Design review of a minibinder against an Aphanomyces MULE transposase domain-containing protein

The target was a MULE transposase domain-containing protein from Aphanomyces, possibly a single domain of it.

Target sequence: MTLVFALYGGLDVSFEKLSNYFEQINSANPGTHAKVESFGGHFHRSFFLSGFSARAAKYCQPVIALDGTHLKGLMNLNGTLLVASAKDPNNSMLILGLAIVPVENGANWTWFLKHLKQAGVFANNPVVISDRSDKFMQDSTAILCPSILYASYCGQHTEH

Starting binder sequence: NAIALFFAMILIHMMQQVESGDPGNIEEVRYELDMFKSFFKNFDDPEVRKEFDKMVKKIDKKLDEAEKELKKKQ

In silico complex, binder last:
Amino acid sequence: MTLVFALYGGLDVSFEKLSNYFEQINSANPGTHAKVESFGGHFHRSFFLSGFSARAAKYCQPVIALDGTHLKGLMNLNGTLLVASAKDPNNSMLILGLAIVPVENGANWTWFLKHLKQAGVFANNPVVISDRSDKFMQDSTAILCPSILYASYCGQHTEH
Amino acid sequence: NAIALFFAMILIHMMQQVESGDPGNIEEVRYELDMFKSFFKNFDDPEVRKEFDKMVKKIDKKLDEAEKELKKKQ
């Protein structure tokens, strides 16, 4: 119990293992983007996008949906899951990128979009849609992806 | 706590890759899963270990099925 908290609670052995794991799969699986960051000596946020997703994004329909949600049903989780998804040519839903962030705000959305861009999922200039907050999505999209159309699709807006 | 969540996300994503059925994805997931087992096989928290063992077994089973199907097609 105590050892498990030490492994997960800071820049300890557990954080080192996660960083080393990410380096291994980034090196071995072309196109994989796995990032982990710390703040104040503790886990802060992480991003994961497999090489499969990077390749699949190139042939998906040119619409990427962004959503943020709290995870339920798998574990009691602290934080927010950010998800980028698209539909393949057969109209099947495909999750492209995933992140865990401490809170759903403009800074964390900007960080998520930056890594999605670095992974190449915006290369086909897709329409990026979200039905959550317009403010931090507009700010994030305008800064990182000025040539990409951001749409809060069909006027369905939910303020945060 | 956040690291355990991220491990769960990685394992869920591996399952999606396996379910794609593409031969290149199956090889990549096999490597990712083997490395995951190597680096993280000794979680001492019994609840975390139980959940991860269950997810890993599911992915292993799907990988075995997918690899068997690939051999039939080749």

All structures and outcomes described here were computed, and none was measured in an experiment.

1. A8L/D44W/E51F replaced binder residues in the first helix, a loop and the third helix, none in steady contact with the target. The mutant scored below the starting design, which remained the baseline. It could not be placed on the target with confidence, and the original contacts did not explain why.

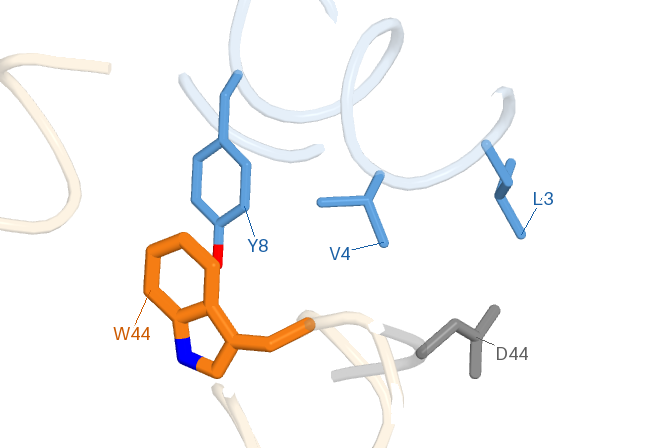
D44W near target Leu3, Val4 and Tyr8, with the mutant overlaid on the baseline pose (old side chain gray, new one orange, target residues blue). The close-ups each come from a single predicted structure, whose polar contacts are dashed; the discussion ignores those that don't recur across predictions.

2. In N25W/E32I/D45L, binder Asn25 had rested on target Phe52 and hydrogen-bonded to Arg55. Binder Glu32 had lain against target Ile25 and hydrogen-bonded to Asn29 and, through the backbone, Tyr21; binder Asp45 had no stable partner. Predicted binding was greatly reduced. No reliable pose emerged, perhaps because polar contacts had been traded for hydrophobic bulk.

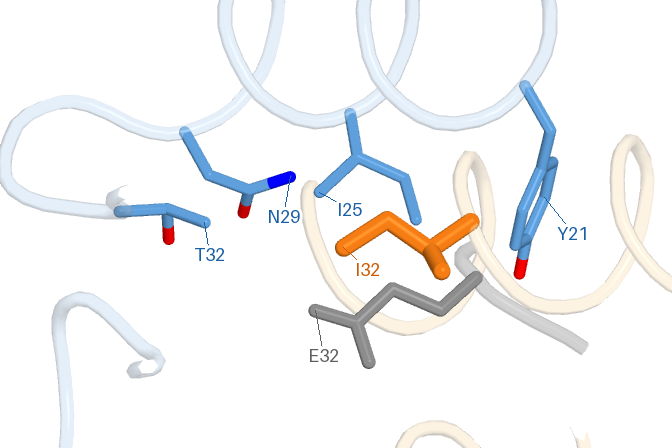
E32I with target Tyr21, Ile25, Asn29 and Thr32.

3. N25A/M35L changed two residues of the binder's second helix: Asn25, which touched target Phe52 and Arg55, and Met35, which lay on target Tyr21. The modelled interaction became much stronger, and this mutant became the baseline. In a shifted pose, binder Ala25 still met target Phe52, while binder Leu35 touched target Gln24 as well as Tyr21. Binder Asp22 gained a salt bridge to target Arg55, and binder His13 reached target Ile95. The small, helix-favoring alanine may have allowed a better fit, but its effect could not be separated from the leucine's.

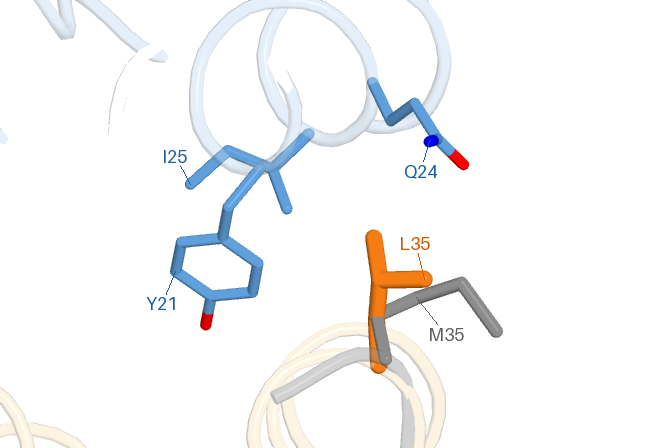
M35L with target Tyr21, Gln24 and Ile25.

4. N1L/A2L/I10L put leucines at binder Asn1, which grazed target Tyr8, Met75 and Leu77; binder Ala2, which touched target Ile100; and binder Ile10, which sat on target Phe48. The mutant scored far below the baseline. Binder Leu1 remained peripheral, binder Leu2 added target Phe43 and Gly79, and binder Leu10 added target Phe22. These extra contacts offered no explanation for the loss.

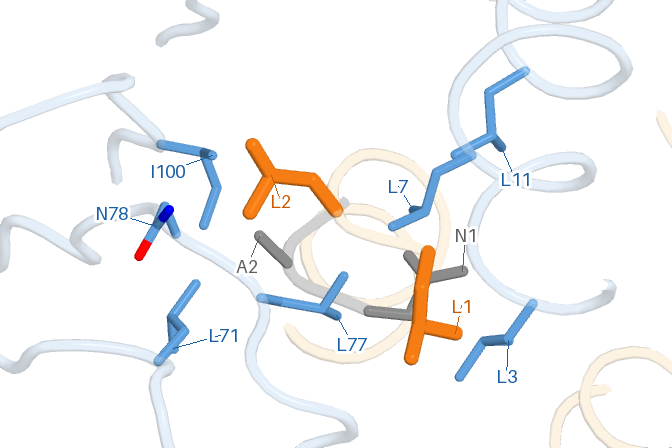
A2L and N1L near target Leu3, Leu11, Leu71, Leu77, Asn78 and Ile100.

5. N1I/F6I/F36I altered the binder's loosely engaged Asn1 and two of its aromatic residues. Binder Phe6 had nestled among target Phe22, Ser46, Phe47, Phe48, Leu98, Ala99 and Ile100, and binder Phe36 had leaned on target Tyr21. The set was predicted to diminish binding sharply, and the pose became uncertain. A short, branched isoleucine probably could not fill the space occupied by a flat ring.

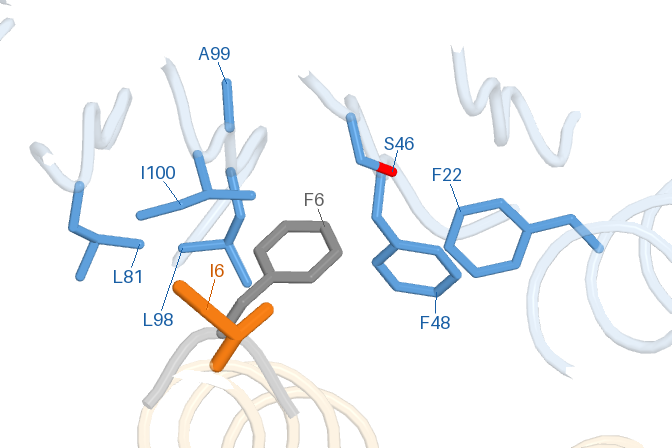
F6I, overlaid on the baseline pose, among target Phe22, Ser46, Phe48, Leu81, Leu98 and Ile100.

6. A2E/F6Y/I10W changed three positions on the binder's first helix: Ala2 by target Ile100, Phe6 in its hydrophobic pocket, and Ile10 against target Phe48. The modelled interaction got much weaker, with no dependable pose. A buried hydroxyl, an oversized tryptophan or a negative charge beside a nonpolar surface could each have been responsible.

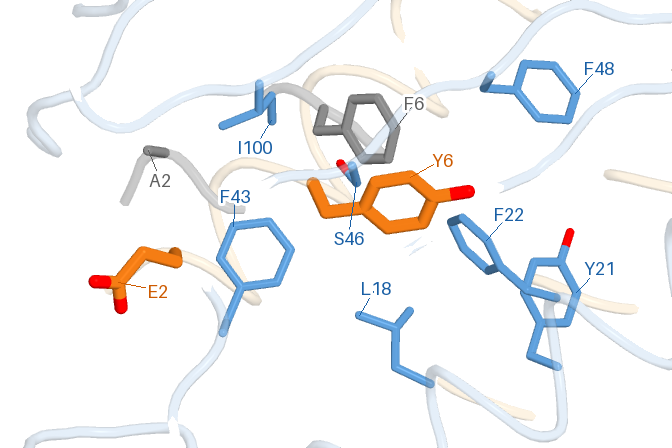
F6Y and A2E with target Leu18, Tyr21, Phe22, Phe43, Phe48 and Ile100.

7. N1I/F39W paired a replacement at the binder's lightly touching Asn1 with a larger ring at its Phe39, which had covered target Lys17, Asn20, Tyr21 and Gln24. Predicted binding was reduced. Binder Ile1 only brushed target Leu77. Binder Trp39 lay on target Lys17 and Leu18 and hydrogen-bonded to the Lys17 backbone, but neither it nor binder Phe40 held target Tyr21 any longer. The new bond may not have repaid the lost aromatic packing.

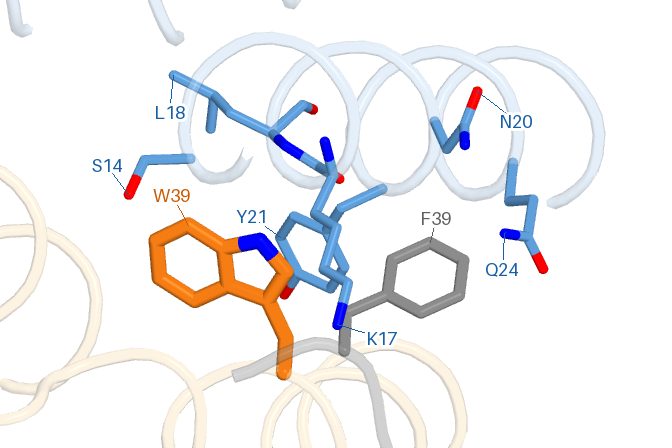
F39W with target Lys17, Leu18, Asn20, Tyr21 and Gln24.

8. In L5I/E28R, binder Leu5 had contacted target Leu71 and Leu81, while binder Glu28 had touched target Asn29 and formed a salt bridge with Arg55. This mutant scored far below the baseline. Its position on the target was unresolved. Turning an attraction to target Arg55 into a repulsion was a likely cause, although the isoleucine may have contributed.

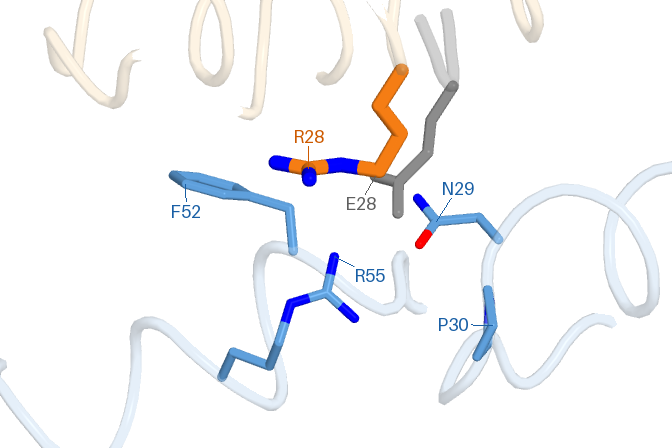
E28R with target Asn29, Pro30, Phe52 and Arg55.

9. F36I/F40L removed the rings of binder Phe36, which rested on target Tyr21, and binder Phe40, which rested on target Leu18 and Tyr21. A large drop in predicted binding followed. Binder Ile36 kept its partner, but binder Leu40 made no lasting contact, and binder Glu32 lost its backbone hydrogen bond to target Tyr21. The smaller side chains seemed to support this stretch of target helix less well, despite new contacts from binder Phe39 and Asn42.

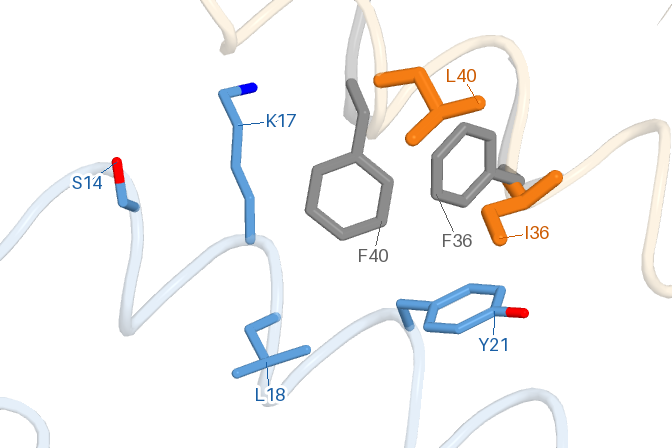
F40L and F36I with target Ser14, Lys17, Leu18 and Tyr21.

10. A2R/Y31I/N42E replaced binder Ala2, which touched target Ile100; binder Tyr31, which lay on target Ile25 and Ala28; and binder Asn42, which had no steady partner. Predicted binding was improved, and these replacements joined N25A/M35L in the baseline. Binder Arg2 stretched along target Phe43, Asn78 and Ile100 and hydrogen-bonded to the Asn78 backbone. Binder Glu42 formed a salt bridge with target Lys17. Binder Ile31 hardly reached the target, but binder Leu35 now met target Ile25 and binder Glu32 bonded to target Thr32. The new polar links plausibly drove the gain, though no replacement was tested alone.

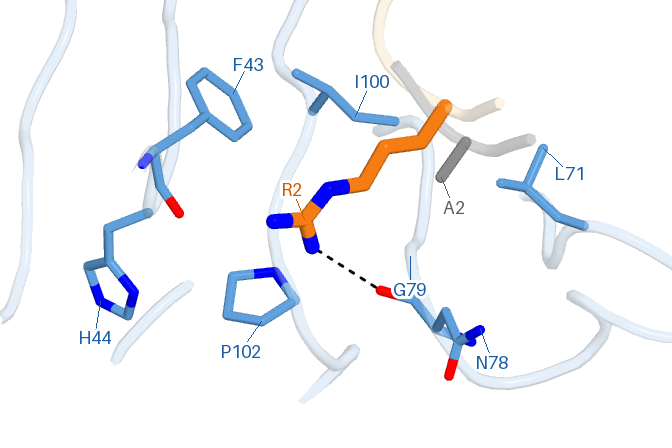
A2R with target Phe43, Leu71, Asn78, Gly79 and Ile100.

11. L5Q/E32M made binder Leu5, which lay against target Leu71, polar. It also made binder Glu32 nonpolar; this residue had touched target Tyr21 and Ile25 and hydrogen-bonded to Asn29 and Thr32. The modelled interaction weakened greatly. Binder Gln5 had no stable contact. Binder Met32 kept target Tyr21 and Ile25 and reached Phe48, but lost the bonds to Asn29 and Thr32. Each side chain appeared chemically mismatched to its surroundings.

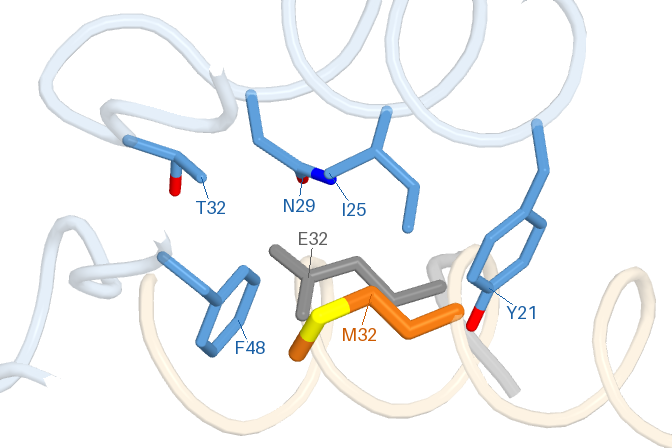
E32M with target Tyr21, Ile25, Asn29, Thr32 and Phe48.

12. For N1S/I3P/F36G, the baseline had binder Asn1 hydrogen-bonded to target Asp12, binder Ile3 against target Asp12, Val13 and Phe43, and binder Phe36 on target Tyr21. The mutant scored below the baseline. Binder Ser1 and Gly36 only skimmed the surface, binder Pro3 touched target Val13, Leu18 and Phe43, and binder Arg2 lost its bond to target Asn78. Losing the ring and the polar links probably cost something, and glycine may also have loosened the second helix.

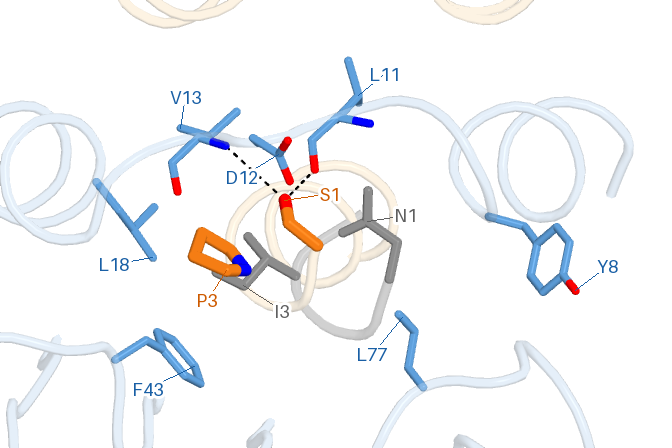
I3P and N1S with target Leu11, Asp12, Val13, Leu18, Phe43 and Leu77.

13. L5Q/F6M/M9F reworked the binder's first helix, where Leu5 met target Leu71, Phe6 filled the pocket between target Phe22 and Ile100, and Met9 lay on target Leu81 and Leu98. Together the replacements were predicted to diminish binding. The pose moved, with binder Gln5 now on target Leu77 and Asn78 and binder Phe9 keeping the methionine's partners. Binder Met6 stayed in the pocket but let go of target Phe47 and Phe48, suggesting that a flexible chain filled it less completely than a ring.

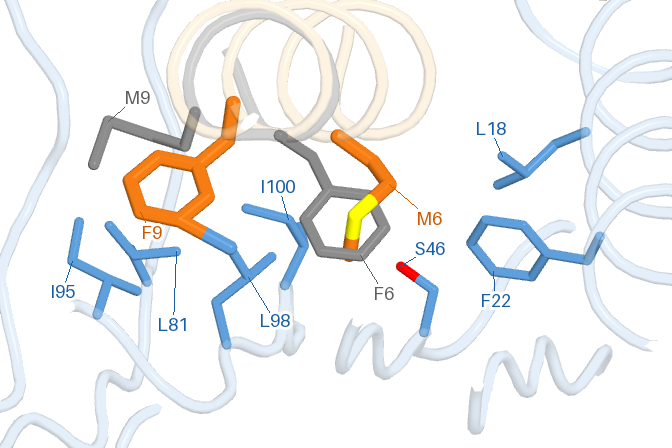
F6M and M9F with target Phe22, Ser46, Leu81, Leu98 and Ile100.

14. M9F/E32M combined replacements at binder Met9, on target Leu81 and Leu98, and binder Glu32, hydrogen-bonded to target Asn29 and Thr32. Predicted binding fell steeply. Binder Phe9 touched the same leucines, while binder Met32 again traded those hydrogen bonds for contact with target Phe48. The recurrence pointed toward the missing carboxylate, without clearing the phenylalanine.

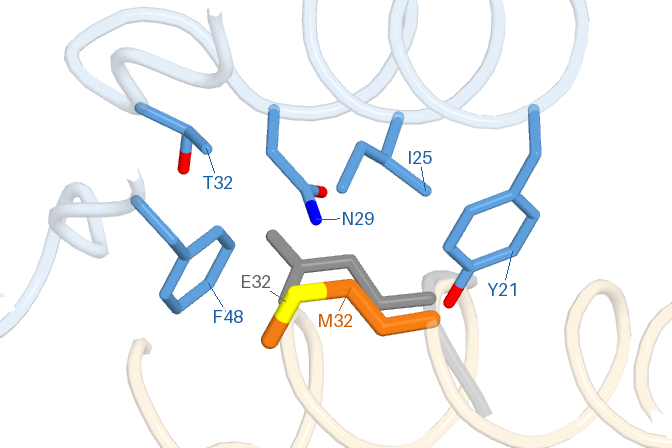
E32M amid target Tyr21, Ile25, Asn29, Thr32 and Phe48.

15. F6M/E32M/D60E changed the binder's pocket-filling Phe6, its hydrogen-bonding Glu32, and Asp60, a third-helix residue with no regular target contact. The result scored far below the baseline. In an altered pose, binder Met6 retained only target Phe22, Ser46 and Ile100. Binder Met32 lay on target Ile25 and Phe48 without any hydrogen bond, and binder Glu60 stayed unengaged. Both interface helices had probably lost an anchor.

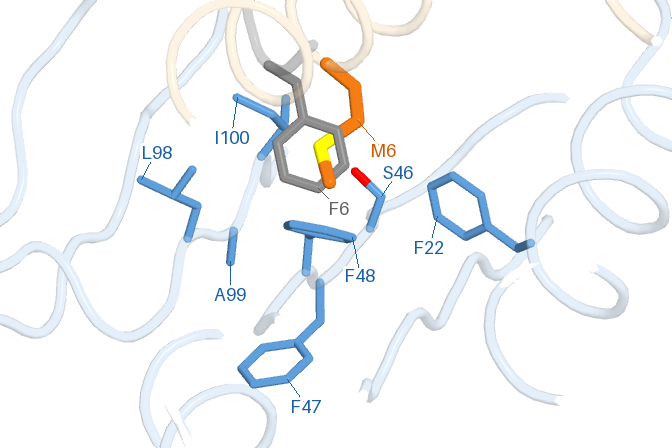
F6M with target Phe22, Ser46, Phe47, Phe48, Leu98, Ala99 and Ile100.

16. In N1Q/E28A/D44G, binder Asn1 had bonded to target Asp12, binder Glu28 had engaged target Asn29 and Arg55, and binder Asp44 had grazed target Leu11 and Asp12. The modelled interaction was much weaker. Binder Gln1 found no steady partner, binder Gly44 stayed marginal, and binder Ala28 touched target Asn29 without the salt bridge to Arg55. Binder Arg2 and Glu32 also lost hydrogen bonds. Together with the E28R mutant, this suggested that binder position 28 needed its negative charge.

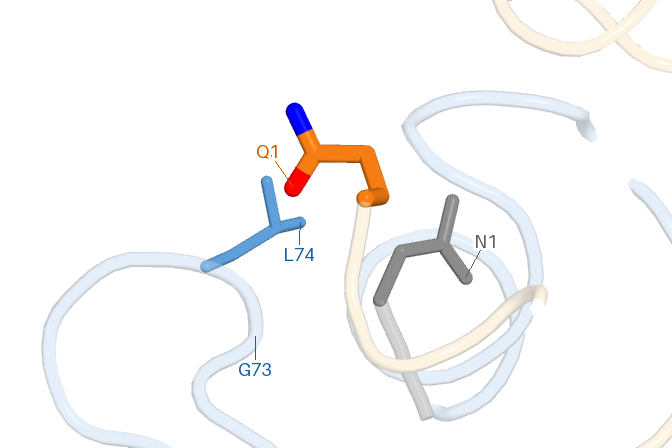
N1Q near target Gly73 and Leu74, with the baseline binder overlaid on the mutant's pose.

17. Q17L/G24D replaced binder Gln17, which rested on target Phe52, and binder Gly24, which lay just within reach of target Arg55. Predicted binding was reduced. Binder Leu17 kept the Phe52 contact, but binder Asp24 formed no salt bridge. Binder Asp22 lost its own bridge to target Arg55, and binder Ser20 left target Phe52. Replacing glycine at the start of the second helix may have disturbed the adjoining turn.

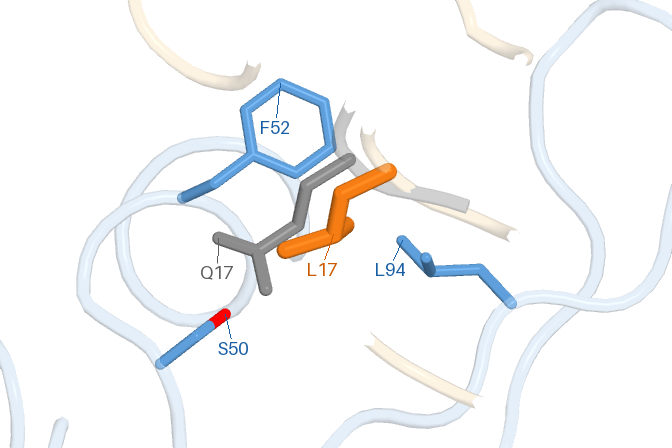
Q17L with target Ser50, Phe52 and Leu94.

The best design was mutant 10, which carried A2R/N25A/Y31I/M35L/N42E. It scored far above the starting design, and its interface was modelled with confidence.

Final binder sequence: NRIALFFAMILIHMMQQVESGDPGAIEEVRIELDLFKSFFKEFDDPEVRKEFDKMVKKIDKKLDEAEKELKKKQ

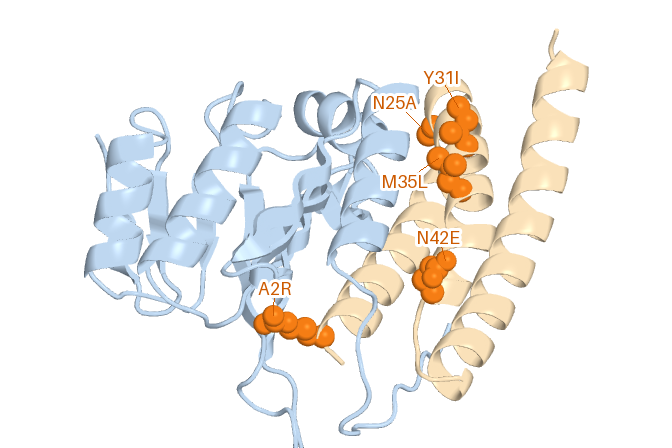
The final complex, with the target in pale blue, the binder in pale orange and the side chains that differ from the start as orange spheres.

The predictions favored a binder with a hydrophobic center and well-matched polar edges, although every lesson came from replacements made in groups. On the binder's first helix they favored phenylalanine at position 6, in the target pocket lined by Phe22, Phe48, Leu98 and Ile100, flanked by binder Leu5, Met9 and Ile10. Arginine suited binder position 2, where it could lie on nonpolar surface and still bond to the target's Asn78 backbone. Binder His13 and Gln16, never varied, supplied hydrogen bonds around target Ser50, Ser53 and Ile95.

On the binder's second helix, the predictions favored a small residue at position 25 beside target Phe52, with leucine at 35 and phenylalanines at 36 and 39 around target Tyr21. They also favored acidic residues with specific partners: binder Asp22 and Glu28 for target Arg55, binder Glu32 for target Asn29 and Thr32, and binder Glu42 for target Lys17.

The changes to avoid, by these predictions, were a hydrophobic residue at binder position 32, loss or reversal of the charge at 28, and replacement of the phenylalanines at 6, 36, 39 or 40. Extra hydrophobic contacts often appeared in mutants that scored below the baseline, so they were a poor guide on their own.